# Design review: an antibody Fv against a RelE/ParE family toxin

The target is a type II toxin-antitoxin system RelE/ParE family toxin from Ignavibacteria.

Target sequence: MHKIEILASADKALKKINPKDRALIAGEINKLSKNPRPYGYKKLKGTKFYRIRIGNFRVIYQINNKKLLVLVVRIAHRKEVYKK

Starting Fv: VH: QVQLLESGGKLVKPGGSLRLSCAASGFSINDYMMIWIRQAPGKGLEWISYIIPVLNEKIYADSLMGRFTISRDNAKNSLYLQMNSLRTEDTAVYYCARFDYFELENGRKTIAIAHWGQGTLVTVSS VL: DIVMTQSPLSLPVTPGEPASISCRSSQSLLDSNGDNLLEWYLQKPGQSPQLLIYLASNRLSGVPDRFSGSGSGTDFTLKISRVEAEDAGVYYCMQTVQDPITFGGGTKVEIK

The site centres on a target helix that presents P19, K20, R22, A23, L24, A26, G27, E28, I29, N30 and K31, mixing small and hydrophobic side chains with charged ones. Around it lie helical D11, L14 and K15, strand residues I4 and I6, and loop residues I17, N18, G55 and N56.

Binder residues carry the label VH or VL, and unlabelled residues belong to the target. Numbering is sequential along each chain. All structures and outcomes here are computed predictions, with no experimental check.

## 1. VH K109Y and VH I111Q

The first mutant combines VH K109Y and VH I111Q in CDR-H3, and computed binding drops sharply. In the starting Fv, VH K109 lies against L24 and forms a salt bridge with E28, while VH I111 rests on K20 and L24. The replacements remove a positive charge and make a hydrophobic contact polar. The mutant cannot be placed reliably on the target, and either change could be responsible.

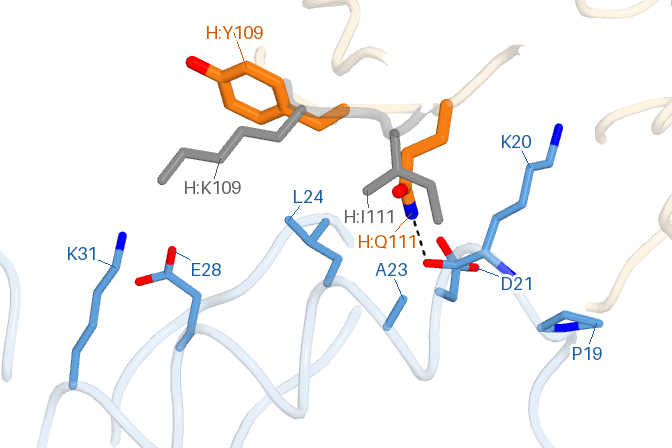
VH K109Y and VH I111Q near target K20, L24 and E28, with old side chains in gray, new ones in orange and target residues in blue. Throughout, dashed lines are the polar contacts of just the one model drawn; the text follows the consensus of the predictions, so the two can differ.

## 2. VH Y50V and VH E57I

With VH Y50V and VH E57I in CDR-H2, the modelled interaction gets stronger, and this mutant becomes the parent sequence. VH V50 gives up the tyrosine's contact with P19 and its hydrogen bond to R22, although VH I59 now meets R22. VH I57 removes a negative charge beside D11 and fits against D11, L14 and K15. Less repulsion and more nonpolar packing could explain the gain, but neither replacement is tested alone.

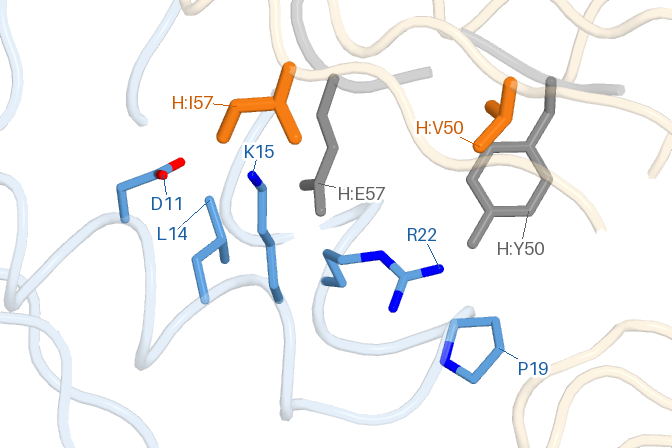
VH Y50V and VH E57I with target D11, L14, K15, P19 and R22.

## 3. VH I59W and VL T96Q

Pairing VH I59W with VL T96Q is predicted to be severely damaging. The tryptophan keeps R22 and reaches K15, while the glutamine retains a backbone hydrogen bond with K20 and adds packing there. However, VH I52 loses R22, VH I57 loses K15 and VH K109 loses L24. The larger side chains may shift the fit in a way that new contacts elsewhere cannot offset.

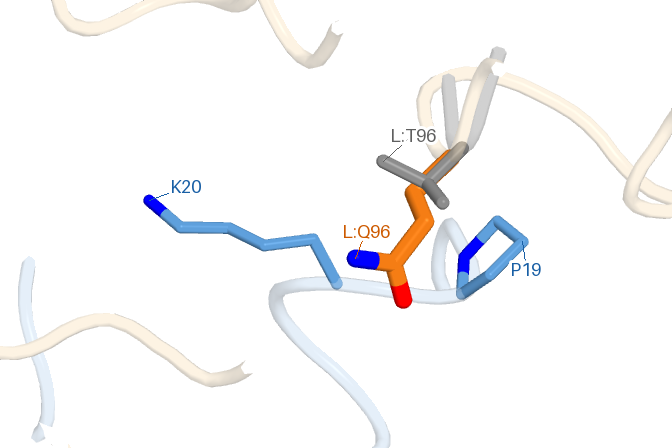
VL T96Q beside target P19 and K20.

## 4. VH L55F and VH I59Q

VH L55F with VH I59Q leaves computed binding about level, so the parent sequence stays. VH L55 sits against I6 and I29, and phenylalanine extends over the same hydrophobic patch to I4 and L14. VH Q59 trades packing against R22 for a hydrogen bond to it. The replacements may each be neutral, or their effects may cancel.

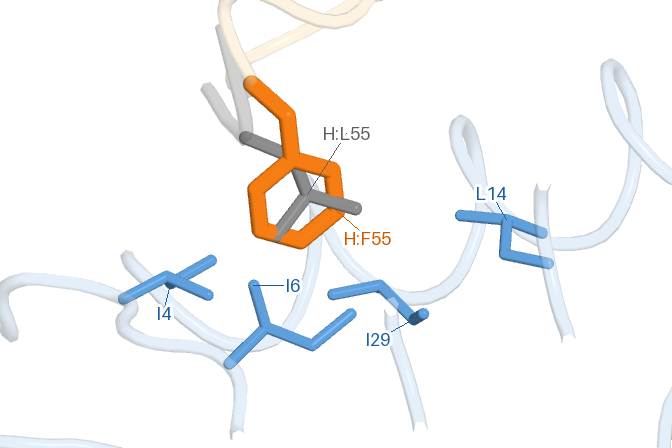
VH L55F among target I4, I6, L14 and I29.

## 5. VL T96I and VL V97L

The CDR-L3 replacements VL T96I and VL V97L are predicted to be tolerated, without a gain, and the pair is not kept. The backbone hydrogen bond from VL T96 to K20 disappears, and the isoleucine only grazes P19 and K20. VL L97, like the valine before it, hardly reaches N18 and P19. Nearby, VL I101 loses its contact with P19.

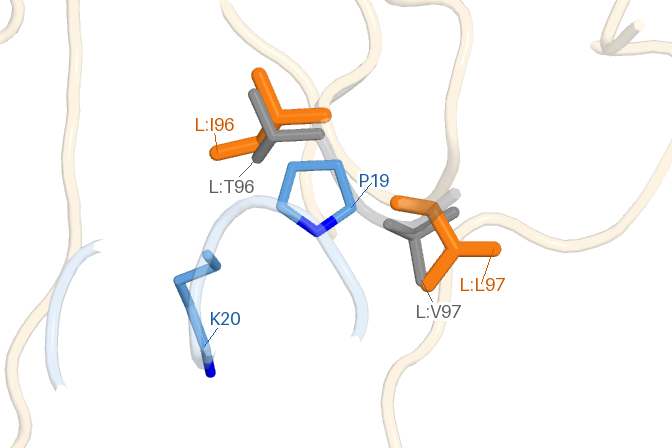
VL T96I and VL V97L next to target P19 and K20.

## 6. VH I111L

On its own, VH I111L makes the Fv much less likely to bind, by the model. Isoleucine covers K20 and A23, whereas leucine lies over A23 and L24, and VH K109 no longer touches L24. VL D31 also comes close to the like charge of D21. Since leucine and isoleucine are isomers, the position of the branch probably matters here beyond hydrophobicity alone.

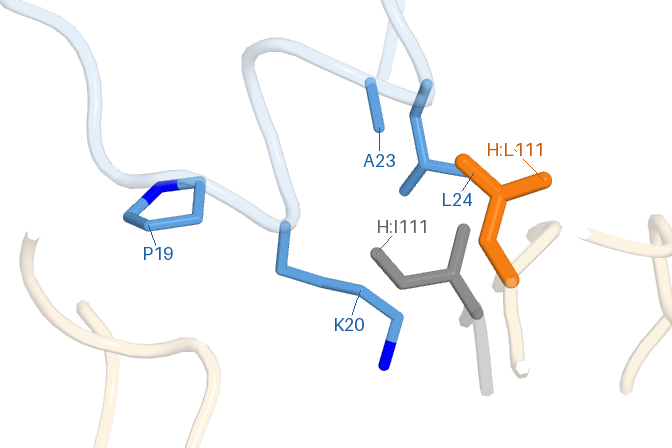
VH I111L with target P19, K20, A23 and L24.

## 7. VH K109Y

VH K109Y alone is predicted to destabilize the complex greatly. Tyrosine cannot reproduce the lysine's salt bridge with E28, and no dependable bound arrangement emerges. This replacement could therefore account for the first mutant's result by itself. The charge pair appears to be worth more than any repulsion between the lysine and nearby K31.

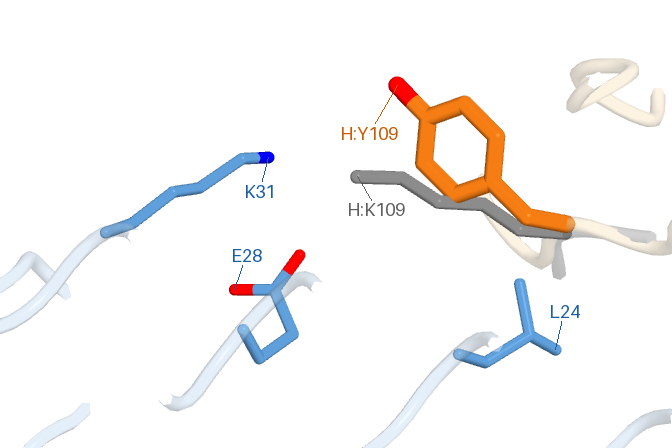
VH K109Y alongside target L24, E28 and K31.

## 8. VL T96I

When VL T96I is made alone, computed binding goes up, and the replacement joins the parent sequence. As in mutant 5, the backbone hydrogen bond with K20 gives way to glancing contact with P19 and K20, so the contacts do not explain the gain. Comparing the two mutants suggests that VL V97L cancels the benefit.

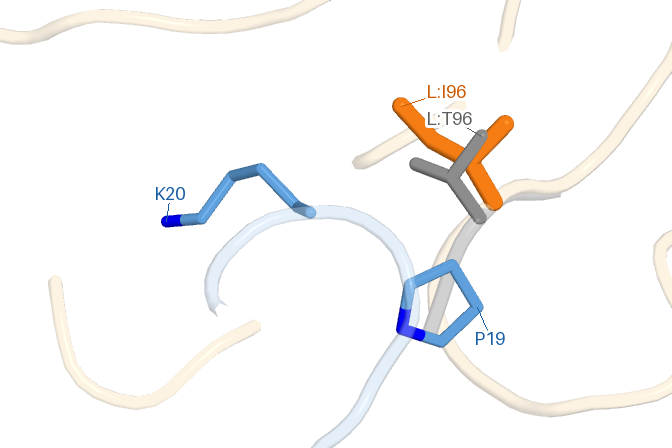
VL T96I near target P19 and K20.

## 9. VH D31F and VL D99R

Introducing VH D31F and VL D99R makes the modelled interaction far weaker, leaving the placement of the Fv uncertain. In the parent sequence, VH D31 only brushes N30, but VL D99 lies against P19 and forms a salt bridge with R22. Setting arginine opposite arginine is the likelier cause, though this pair does not isolate it.

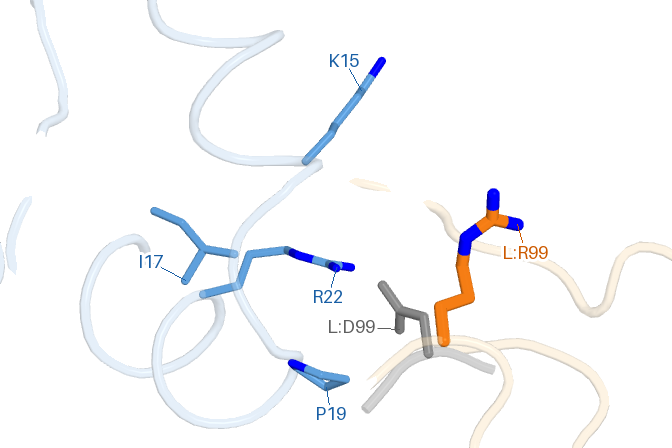
VL D99R with target K15, I17, P19 and R22.

## 10. VH K109F and VL D31L

Computed binding for VH K109F with VL D31L falls steeply. Both new side chains still reach the target, phenylalanine at K20 and L24 and leucine at K20. Gone are the salt bridges from VH K109 to E28 and from VL D31 to K20. Nonpolar contact seems a poor substitute for charge pairing on this helix.

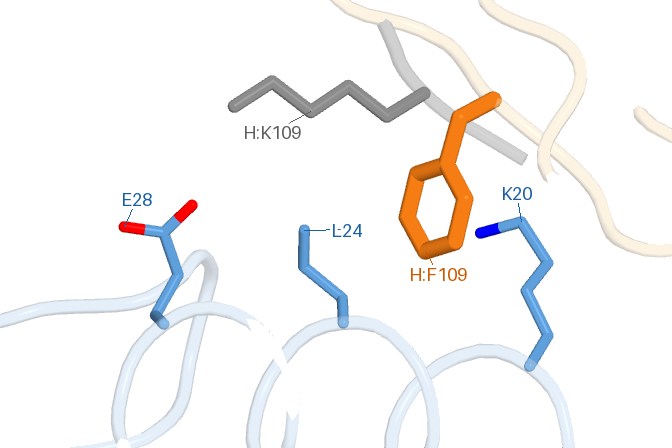
VH K109F beside target K20, L24 and E28.

## 11. VH D31T and VH L55Q

A mutant carrying VH D31T and VH L55Q is about as likely to bind as the parent sequence, by the model, and is set aside. VH T31 stays at the fringe of N30. VH Q55 loses the leucine's contact with I29 but lies along E5 and I6, hydrogen bonding to the I6 backbone. The strand's backbone may let a polar side chain make up for lost hydrophobic packing.

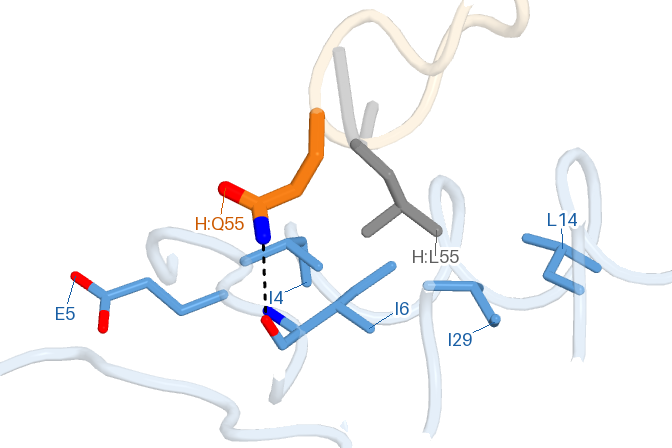
VH L55Q with target I4, E5, I6, L14 and I29.

## 12. VH V54I and VH Y101W

Together, VH V54I and VH Y101W leave the modelled interaction essentially unchanged, and neither is carried forward. VH I54 meets I4 and N30 just as valine does. VH W101 preserves the tyrosine's hydrogen bond to the A23 backbone and its packing with A23 and L24, and adds G27. There appears to be room for more bulk, with no evident reward.

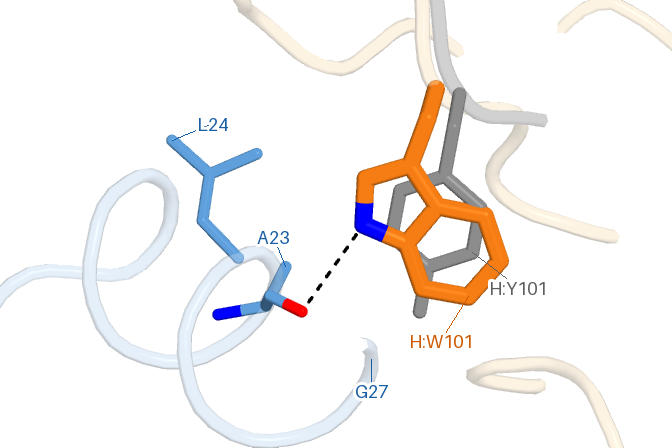
VH Y101W near target A23, L24 and G27.

## 13. VH I57L and VL N33T

VH I57L plus VL N33T is predicted to be tolerated but no better, so the parent sequence stands. The leucine keeps K15 while losing D11 and L14, and the threonine, like asparagine, scarcely meets K20. This hints that any benefit of VH E57I owes more to removing the acid than to the exact packing of isoleucine.

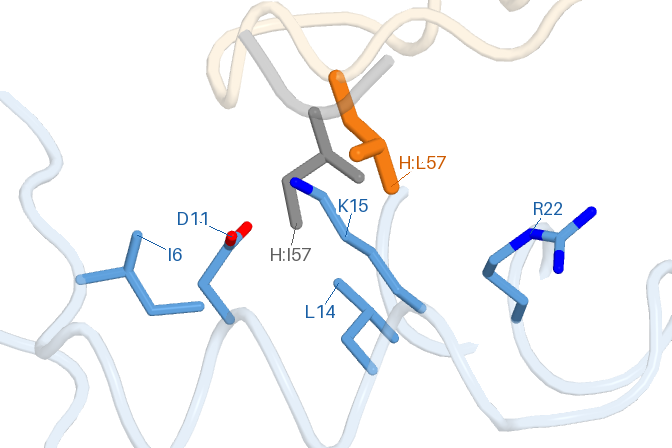
VH I57L with target D11, L14 and K15.

## 14. VH I52T and VL N33Y

The combination of VH I52T and VL N33Y is predicted to stabilize the complex and becomes the parent sequence. Where VL N33 only skims K20, the longer tyrosine rests on G55 and N56 and hydrogen bonds to the N56 backbone. VH T52 keeps R22 and, along with VH P53, gains A26, although VH I57 loses L14. Both the new loop contact and a closer fit at A26 may contribute.

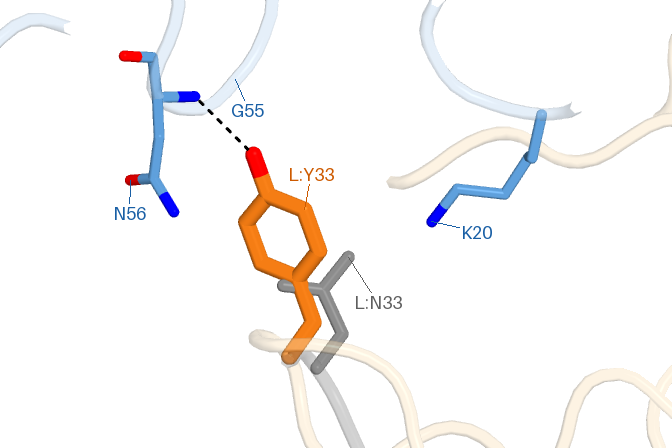
VL N33Y with target K20, G55 and N56.

## 15. VH I59Y

With VH I59Y, computed binding goes down. Tyrosine retains the isoleucine's contacts with K15 and R22 and adds a hydrogen bond to R22, while VH I57 exchanges D11 for L14. These contacts offer no clear reason for the loss. Taken with the tryptophan in mutant 3, the result suggests that a large ring fits poorly here.

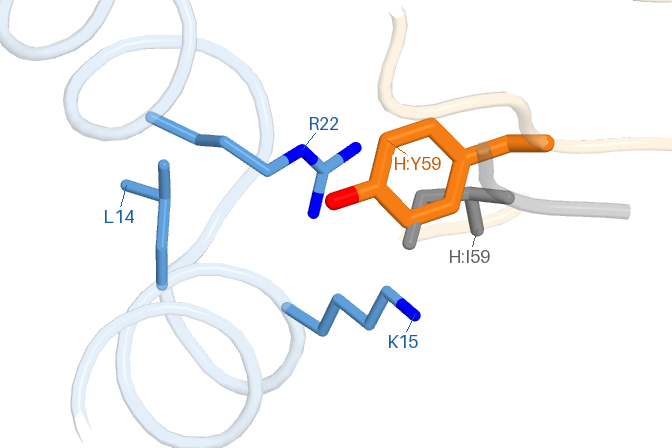
VH I59Y next to target L14, K15 and R22.

## 16. VH K109R and VH I111L

VH K109R together with VH I111L is predicted to be highly damaging. Arginine keeps the L24 contact and the E28 salt bridge, and leucine this time keeps K20 and A23, so the contacts leave the loss unexplained. VH I111L is the natural suspect after mutant 6, and the effect of arginine alone remains unknown.

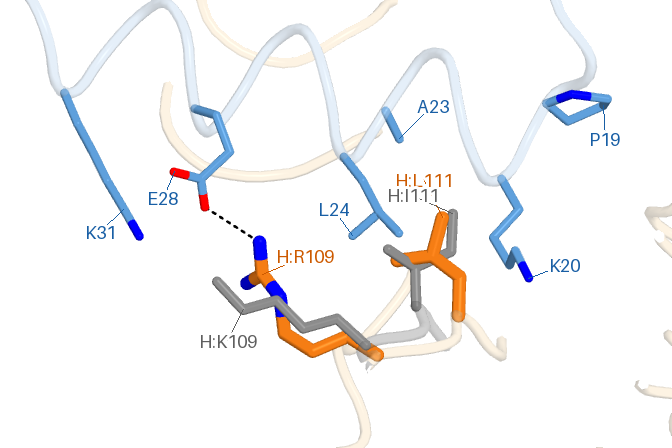
VH K109R and VH I111L with target K20, A23, L24, E28 and K31.

## 17. VH D31F and VL Y33L

After VH D31F and VL Y33L, the modelled interaction gets weaker. VH F31 touches N30 but lacks the aspartate's hydrogen bond to it. VL L33 gives up the tyrosine's packing and backbone hydrogen bond at the G55–N56 loop, making only faint contact with K20 and N56. This fits a useful role for VL Y33, though the VH replacement may share the cost.

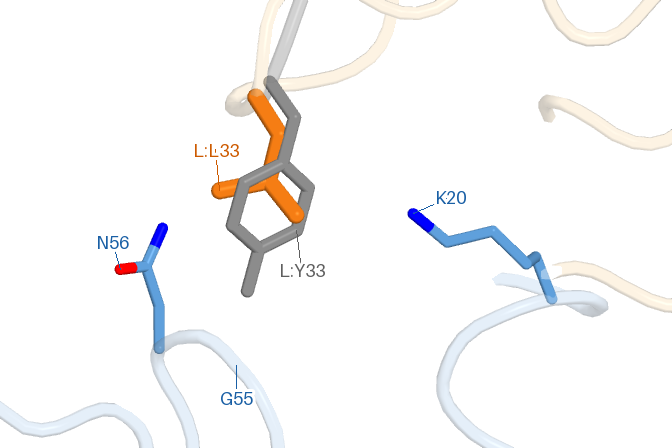
VL Y33L near target K20, G55 and N56.

## 18. VH P53E

VH P53E makes little difference to computed binding and is not adopted. Proline contacts A26, and the longer glutamate spreads across A26, G27 and N30. It gains no salt bridge or hydrogen bond, which may be why the wider contact brings no advantage.

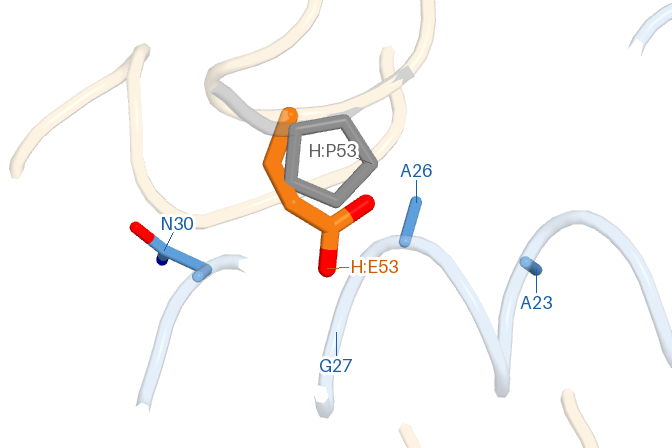
VH P53E alongside target A23, A26, G27 and N30.

## The final design and what the target wants

The best design is mutant 14, which carries VH Y50V, VH I52T, VH E57I, VL N33Y and VL T96I. By the model, it is far more likely to bind than the starting Fv.

Final Fv: VH: QVQLLESGGKLVKPGGSLRLSCAASGFSINDYMMIWIRQAPGKGLEWISVITPVLNIKIYADSLMGRFTISRDNAKNSLYLQMNSLRTEDTAVYYCARFDYFELENGRKTIAIAHWGQGTLVTVSS VL: DIVMTQSPLSLPVTPGEPASISCRSSQSLLDSYGDNLLEWYLQKPGQSPQLLIYLASNRLSGVPDRFSGSGSGTDFTLKISRVEAEDAGVYYCMQIVQDPITFGGGTKVEIK

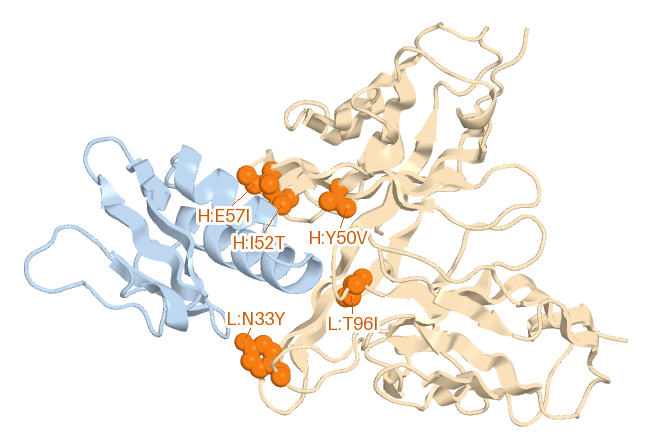
The whole final complex, with the target in pale blue, the binder in pale orange and side chains that differ from the start as orange spheres.

The predictions favor complementary charges along the central helix: lysine at VH 109 for E28, and aspartates at VL 31 for K20 and VL 99 for R22. Between these, they favor close nonpolar packing, especially isoleucine at VH 111 over K20 and A23, accompanied by VH M33 on A23 and an aromatic residue at VH 101 on L24.

Toward the edges, they favor an uncharged aliphatic residue at VH 57 beside D11 and a tyrosine at VL 33 that reaches the G55–N56 loop. These gains come paired with valine at VH 50 and threonine at VH 52, respectively, so the pairs are best kept intact. Isoleucine at VL 96 is predicted to be advantageous by itself. VH 53, VH 54 and VH 55 accept the alternatives tried, without a gain.

The predictions argue against aromatic residues at VH 109, leucine at VH 111 and large rings at VH 59. On the evidence of paired replacements, they also disfavor removing the negative charge at VL 31 or reversing it at VL 99. Extra contact alone is an unreliable guide on this target, where computed binding seems to depend more on charge pairing and side-chain shape.